Tuning a minibinder against ribonuclease H

The target, ribonuclease H from Thermodesulfobacteriota: MSRIALFTDVSINTNLKIGFGAYLIIPESYLKEKLYDLNKKEVKLKKFESTSSTKLEIETLLWSLEELEKSHKEIALYGNVTIYTDSQCIAGLSGRRTKLERSEFKSSKTNKELNNALLYRRFYRFSDRLKFEIIKLKGHSTSIIKDKIHKMFSTVDKGSRKALRAYLDKNKLHNKSVA

The starting binder, 74 residues long: SDAERAARLLRIIRNFGMDDEDDGLYALKAAAEQGVSADDMRRRFARKLRRKIADPNLSEDDRVYYTDLLEELQ

Modelled complex:
């Protein structure tokens, strides 16, 4: 049974509400073998506008899952995906499902739909179609396979940061005070 | 019992996810191995959640999440 490892990360400029999501899809078997040259793997990048840190994390995951379904059309039948993230928001989504659905995705205080309600619904629809698990990454590694996981994640992280930096520089949009 | 409370606390944290190397699942597992009481850990997480809720920049989505989790810890 072939498993797919999906890595996602984001980089955001909160003042401009512009960020980049990044993902990498590899067969999980690469994590169990000798270290593969990461320079041969292509991190996928996408710009998101009118976004926020939490929103961008969810948007990026959803985008990566849509792309995974396109590239691995049989995934819905066999559903063996491991999602690696450092996002607390994403790691918490499975446990929140019952409460969110009972509240119809509304704040009990305001009785208004949560800002990210549509994204939560999309996440749960994916969860119903795909068999995936989410692993929240820690900064500590005690095994050789975890060292490879952290290296893959670091490549995705750097990709999102580099893409945001390049966009801001090209458009002269980043804070000039950063000089 | 302490064991039952620790198991419930771990389940809650695992199900809702906690952002933190200091007070998260890692700290819970280490504390349980060292004999720190579940009540002590619950109070530490509740205090952390209250600090997060007090942040004026916290989004309403996250405020609802942390408030719900705080209520679950009682």
């Amino acid at each position: 049974m072939s498993r797919i490892a999906l890595f996602t990360d984001v980089s955001i400029n909160t003042n401009l509400k512009i960020g980049f999501g990044a993902y990498l899809i590899i067969p999980e078997s690469y994590l169990k073998e000798k270290l593969y040259d990461l320079n041969k793997k292509e991190v996928k990048l996408k710009k998101f506008e009118s976004t926020s840190s939490t929103k961008l994390e969810i948007e990026t995951l959803l985008w990566s899952l849509e792309e995974l379904e396109k590239s691995h059309k049989e995934i819905a039948l066999y559903g063996n995906v491991t999602i690696y993230t450092d996002s607390q928001c994403i790691a918490g989504l499975s446990g929140r499902r019952t409460k969110l659905e009972r509240s119809e995705f509304k704040s009990s205080k305001t009785n208004k739909e949560l800002n990210n309600a549509l994204l939560y619904r999309r996440f749960y629809r994916f969860s119903d179609r795909l068999k995936f698990e989410i692993i929240k990454l820690k900064g500590h590694s005690t095994s050789i396979i975890k060292d490879k996981i952290h290296k893959m994640f670091s490549t995705v992280d750097k990709g999102s940061r580099k893409a945001l930096r390049a966009y801001l520089d090209k458009n002269k949009l980043h804070n000039k005070s950063v000089a | 019992s302490d064991a039952e409370r620790a198991a419930r606390l771990l389940r809650i944290i695992r199900n809702f996810g906690m952002d933190d190397e200091d007070d998260g699942l890692y700290a819970l597992k280490a504390a349980a191995e060292q004999g720190v009481s579940a009540d002590d850990m619950r109070r530490r997480f509740a205090r952390k959640l209250r600090r997060k809720i007090a942040d004026p920049n916290l989004s309403e989505d996250d405020r609802v999440y942390y408030t719900d989790l705080l209520e679950e810890l009682q």

The site spanned helical target residues, including Thr54, Gln88, Arg96, Lys99 and Tyr120, a loop region from Ser107 to Asn116, and a strand bearing Lys136. The starting binder met it mainly through helix 4, from Glu60 to Asp68. Every structure here was predicted, and every binding outcome was inferred from those models rather than measured.

1. The D61H+Y65K mutant was predicted to bind less avidly than the starting design. Binder Asp61 had hydrogen-bonded to target Tyr120 and the backbone of Asn115 and Asn116, while binder Tyr65 rested against target Arg96. The candidate could not be placed reliably. Histidine may have fitted the aspartate's spot poorly, and lysine may have been repelled by Arg96.

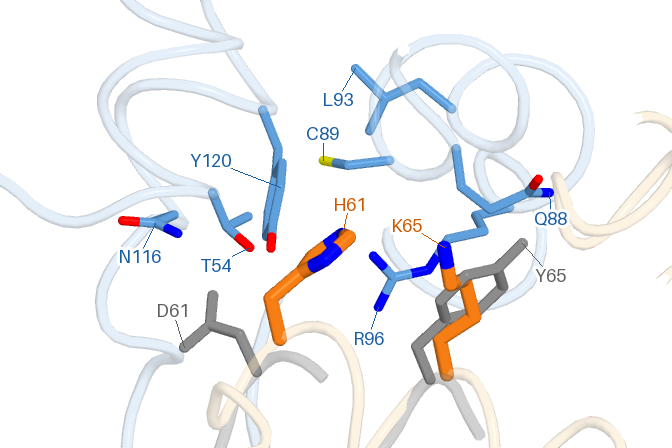
D61H+Y65K overlaid on the earlier pose near target Arg96, Asn116 and Tyr120, with old side chains gray, new ones orange and target residues blue. Here and below, any dashes link polar atoms that lie close in one sampled model; the text counts only contacts that most of the models share.

2. With L25E+D61E present, the binder's modelled hold loosened. Its Leu25, in helix 2, had only grazed target Lys138, making the well-connected Asp61 the likelier loss. No dependable pose emerged. Glutamate keeps the charge but adds a carbon, which suggested that reach mattered at position 61.

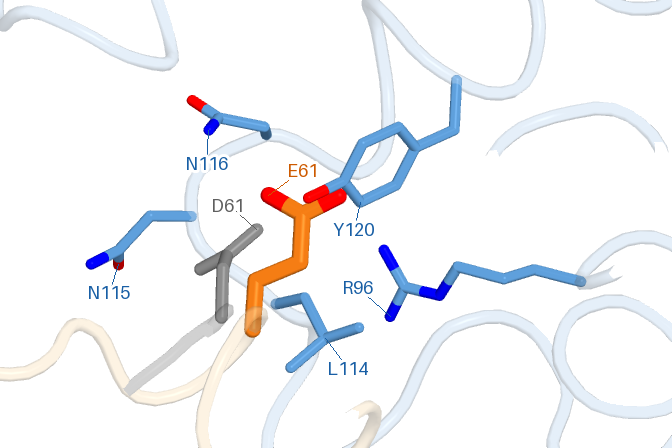
D61E overlaid on the earlier pose beside target Leu114, Asn115, Asn116 and Tyr120.

3. After G17F+D19Y+L25F, the binder was expected to bind more loosely. Its loop residues Gly17 and Asp19 had brushed target Gln88, and its Leu25 had brushed Lys138. The new aromatic rings might have crowded these margins, but the pose was too uncertain to tell.

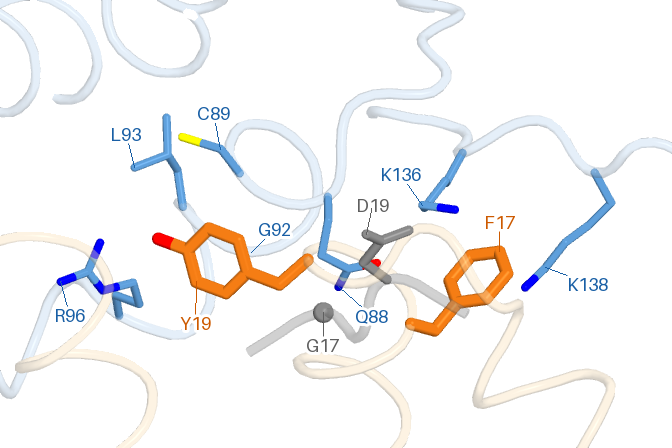
G17F+D19Y overlaid on the earlier pose near target Gln88, Gly92 and Lys136.

4. When introduced, M18A+E21T+R63K impaired predicted binding. Binder loop residues Met18 and Glu21 had lightly touched target Lys136 and His140, respectively. Binder Arg63 had sat near target Lys109, a pairing of positive charges that lysine would not relieve. With no trustworthy new pose, the cause stayed unclear, and the starting design remained the running best.

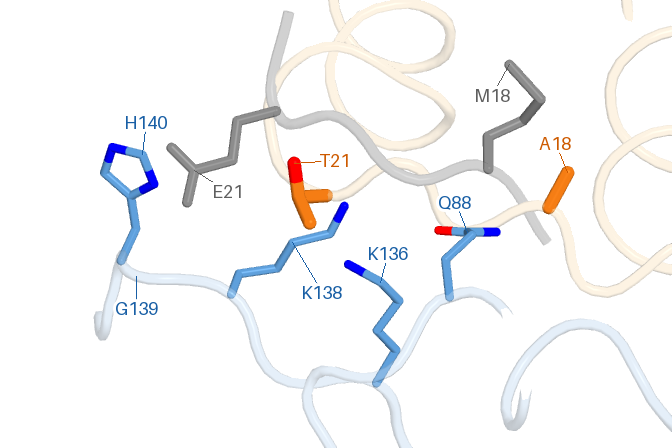
M18A+E21T overlaid on the earlier pose near target Gln88, Lys136 and His140.

5. The sequence containing R43E+E60D+T67E bound far more tightly in the prediction and became the running best. Shortening binder residue 60 traded a hydrogen bond to target Ser107 for glancing contacts, while positions 43 and 67 had no steady partner before or after. Elsewhere, binder Met18 and Tyr65 settled against target Gln88, with Tyr65 also hydrogen-bonding to it. Binder Asp62 lost its bond to Thr54, and Asp68 its salt bridge to Lys99. Added negative charge may have suited this lysine-rich site, but local contacts did not explain so large a gain.

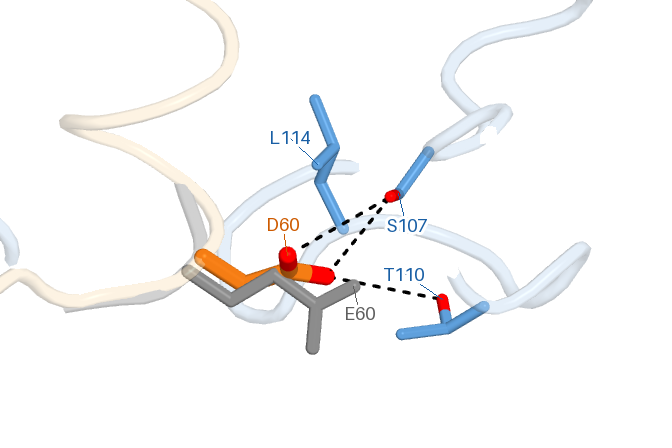
E60D beside target Ser107, Thr110 and Leu114.

6. Once D2E+E72D was introduced, the computed verdict was improvement, and both substitutions were kept. Binder position 2, in helix 1, made no lasting contact. In helix 4, Glu72 had simply leaned on target Lys99, whereas Asp72 formed a salt bridge with it. The shorter acid plausibly placed its charge better, although it was not tested alone.

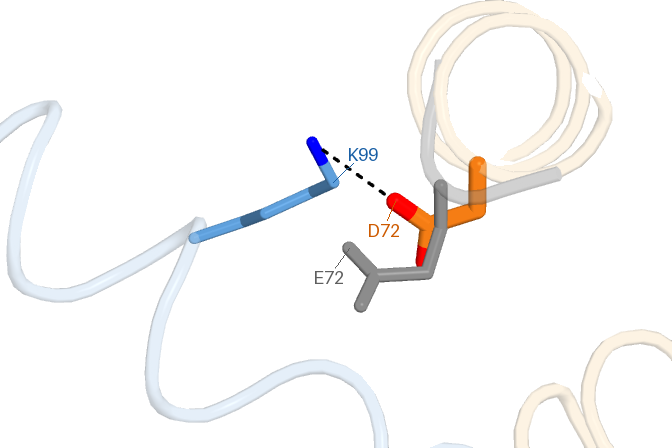
E72D beside target Lys99.

7. The M18F+Y65G+D72K mutant was predicted to bind more avidly than the running best and replaced it. Binder Phe18 lay against target Gln88, as methionine had. Gly65 gave up the tyrosine's hold on target Gln88 and Arg96, and Lys72 lost the bridge to Lys99. Packing of binder Asp19 on Lys136 and Val64 on Ser107 also lapsed. However, helix 1 engaged: Asn15 made a backbone-to-backbone hydrogen bond with target Gly95, while Phe16 packed against Gly95 and gained a backbone hydrogen bond to Gln88. Removing the bulky tyrosine may have let that helix approach.

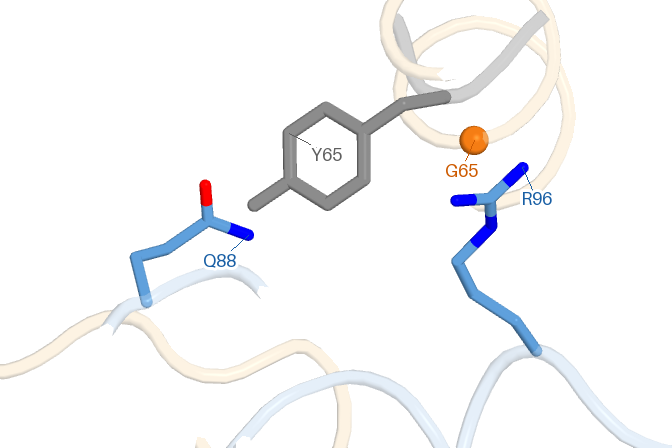
Y65G beside target Gln88 and Arg96.

8. With G17Y+D61G+R63E present, the predicted hold loosened sharply, leaving no reliable pose. Glycine removed the binder's Asp61 side chain from among target Leu114, Asn116 and Tyr120. Binder Arg63 had hydrogen-bonded to target Ser107, and Gly17 had lain near Ala91 and Gly92, perhaps without room for a ring. Any attraction between the new Glu63 and target Lys109 evidently did not compensate.

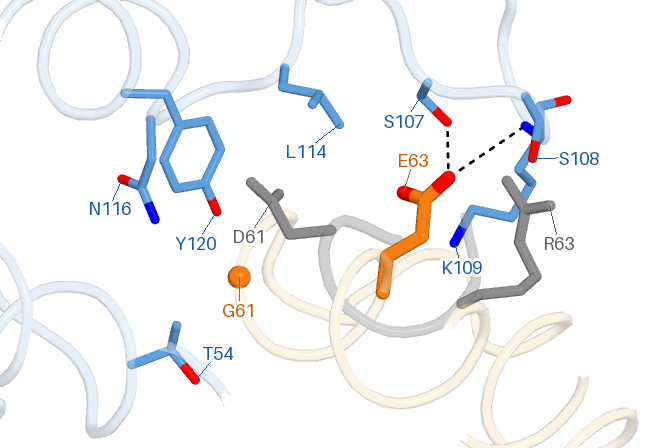
D61G+R63E near target Ser107, Lys109, Leu114, Asn116 and Tyr120.

9. After L10I+D22S+Q34E, the binder was expected to bind about as before, and the candidate was not kept. Its positions 10 and 34, in helices 1 and 2, stayed out of steady contact. Ser22 lost the aspartate's faint touch on target Lys136, while binder Asp20 gained a salt bridge to that lysine, possibly covering for its neighbour.

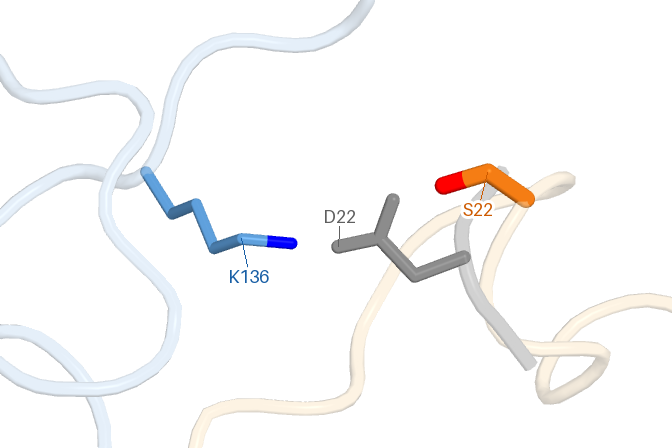
D22S near target Lys136.

10. When introduced, D20Q+K29E severely impaired modelled binding. The binder's loop residue Asp20 had no steady partner, whereas Gln20 packed against target Lys138. Position 29, in helix 2, stayed off the interface. These contacts did not explain the drop.

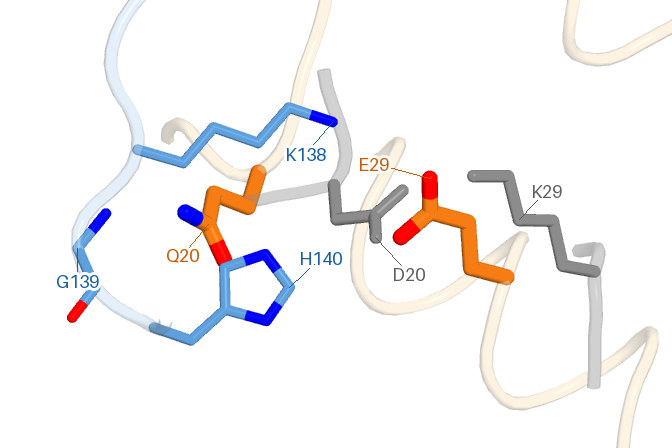
D20Q+K29E with target Lys138, Gly139 and His140.

11. The sequence containing E21D+D61Q+E71Y was computed to bind far more loosely. Binder Glu21 had only skimmed target Gly139, but Glu71 had formed a salt bridge with Lys99, and Asp61 had gripped the backbone of Asn115 and Asn116. The candidate found no convincing placement, perhaps because both of those engaged acids became neutral.

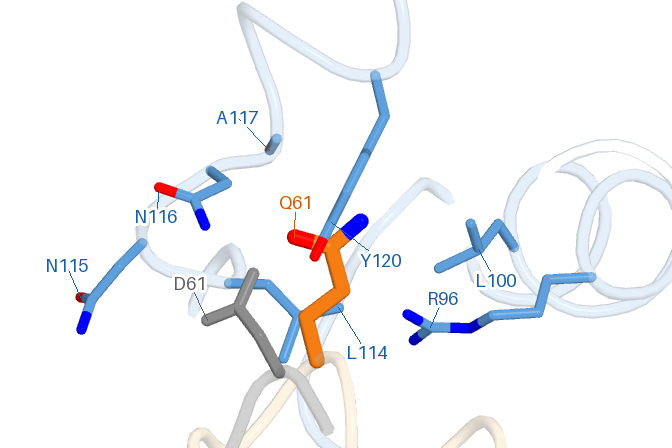
D61Q overlaid on the earlier pose among target Arg96, Asn115, Asn116 and Tyr120.

12. With R14E+D19M+D61Q introduced, the predicted verdict was heavy impairment, again without a settled pose. Binder Arg14 had no regular partner, but Asp19 had formed a salt bridge with target Lys136, which methionine cannot do. Glutamine at 61 can still hydrogen-bond, yet it is longer than aspartate and uncharged, probably a poorer match for the target loop.

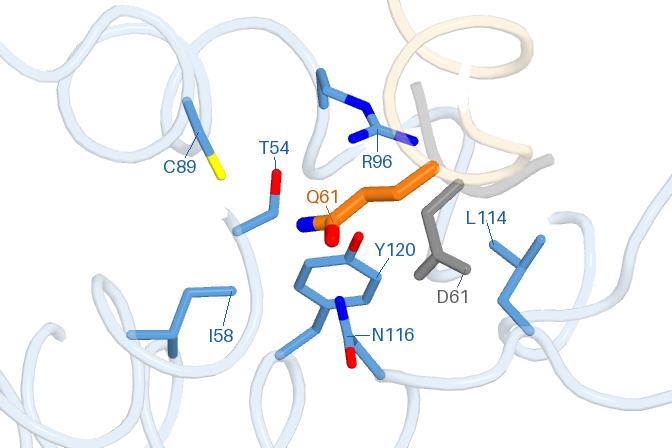
D61Q overlaid on the earlier pose near target Thr54, Arg96, Leu114 and Tyr120.

13. The N15Y+G17S mutant was expected to bind far less avidly than the running best, and its position on the target was uncertain. Binder Asn15 had bonded to target Gly95 through backbone atoms, a close approach that tyrosine might disturb. Gly17 had skirted target Gln88, Ala91 and Gly92, where even serine may have been too large or too inflexible.

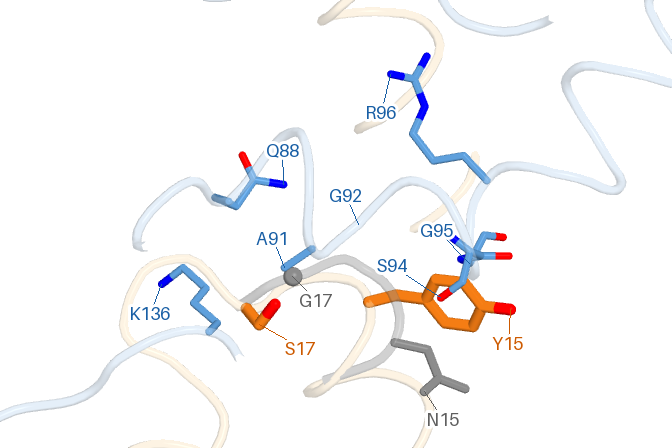
N15Y+G17S overlaid on the earlier pose near target Gln88, Ala91, Gly92 and Gly95.

14. With D22Y+G65Y+E67A present, the computed hold slackened greatly, and no clear pose remained. The replaced binder residues had made only fleeting contact with target Lys136, Arg96 and Ser108, respectively. Tyr65 had been accommodated earlier but may no longer have fitted once helix 1 engaged. Losing two acids was another possible cause.

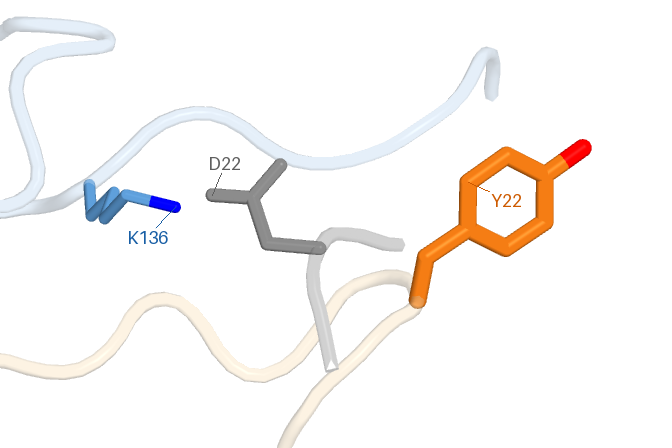
D22Y overlaid on the earlier pose beside target Lys136.

15. After F16E+D61L, the binder was predicted to bind much more loosely and could not be positioned with confidence. Its Phe16 had covered target Gly95 and Arg96, packing that glutamate would struggle to reproduce. Leucine at 61 resembles aspartate in shape, but its side chain cannot hydrogen-bond to the target's loop or Tyr120.

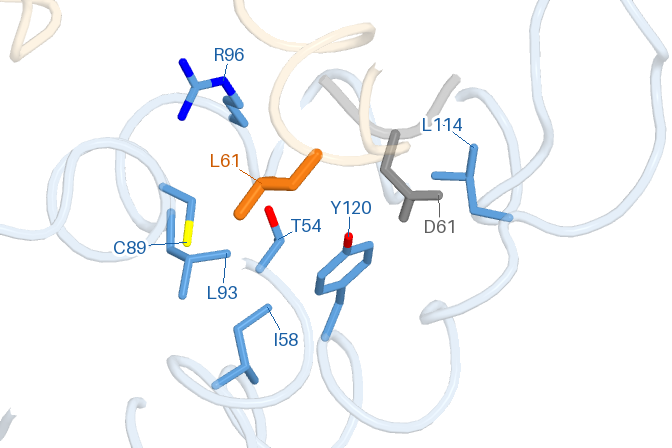
D61L among target Arg96, Leu114 and Tyr120.

16. When introduced, D60G+D62V greatly impaired predicted binding. Binder Gly60 lost the hydrogen bond to target Ser107, and Val62 merely grazed Thr54 and Cys89. Between them, Asp61 lost its packing on target Leu114 and its bond to the Asn115 backbone, while binder Phe18 left Gln88. New contacts, including hydrogen bonds from binder Ser59 to Thr54 and Asp61 to Asn116, did not make up the difference. The flanking aspartates may have helped to position Asp61.

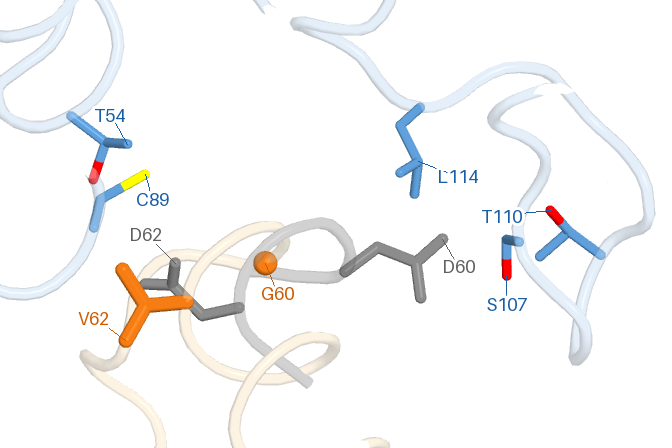
D60G+D62V near target Thr54, Cys89, Ser107 and Leu114.

17. The sequence containing R14W+F16H+E21N bound far more loosely in the model. Binder position 14 still lacked a steady contact, and position 21 still skimmed target Gly139. His16 kept the packing on target Gly95 but lost that on Arg96 and the backbone hydrogen bond to Gln88. Binder Asp61 also lost its backbone bond to Arg96. The smaller, more polar ring probably filled this spot less well.

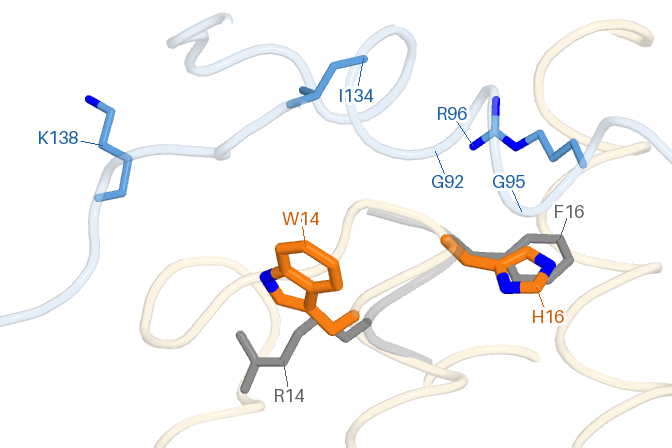
R14W+F16H with target Gly92, Gly95, Arg96 and Lys138.

The best design overall was candidate 7, which carried D2E+M18F+R43E+E60D+Y65G+T67E+E72K relative to the start and was predicted to bind far better.

Its sequence: SEAERAARLLRIIRNFGFDDEDDGLYALKAAAEQGVSADDMRERFARKLRRKIADPNLSDDDRVGYEDLLEKLQ

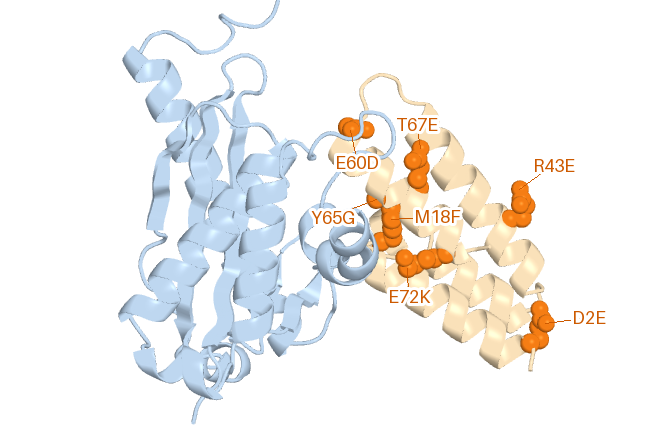
The final complex, with the target pale blue, the binder pale orange and side chains that differ from the start as orange spheres.

The predictions favored an aspartate at binder position 61, nestled against target Leu114 and hydrogen-bonded to Tyr120 and the backbone of Asn115 and Asn116. Every candidate that replaced it fared worse, although each carried other substitutions too. Along the same helix, Asp60 and Arg63 supplied hydrogen bonds to target Ser107, hydrophobic Val64 met Leu114, and the acids Asp68 and Glu71 met Lys99.

They also favored a second patch, with binder Asn15 backbone-bonded to target Gly95, phenylalanines at 16 and 18 against Gly95, Arg96 and Gln88, and an acid at 19 paired with Lys136. Glycines at binder positions 17 and 65 appeared to permit that close fit. The changes to avoid, as far as these combined substitutions could show, were adding bulk at those glycines, making position 16 polar, and stripping away the aspartates at and beside position 61.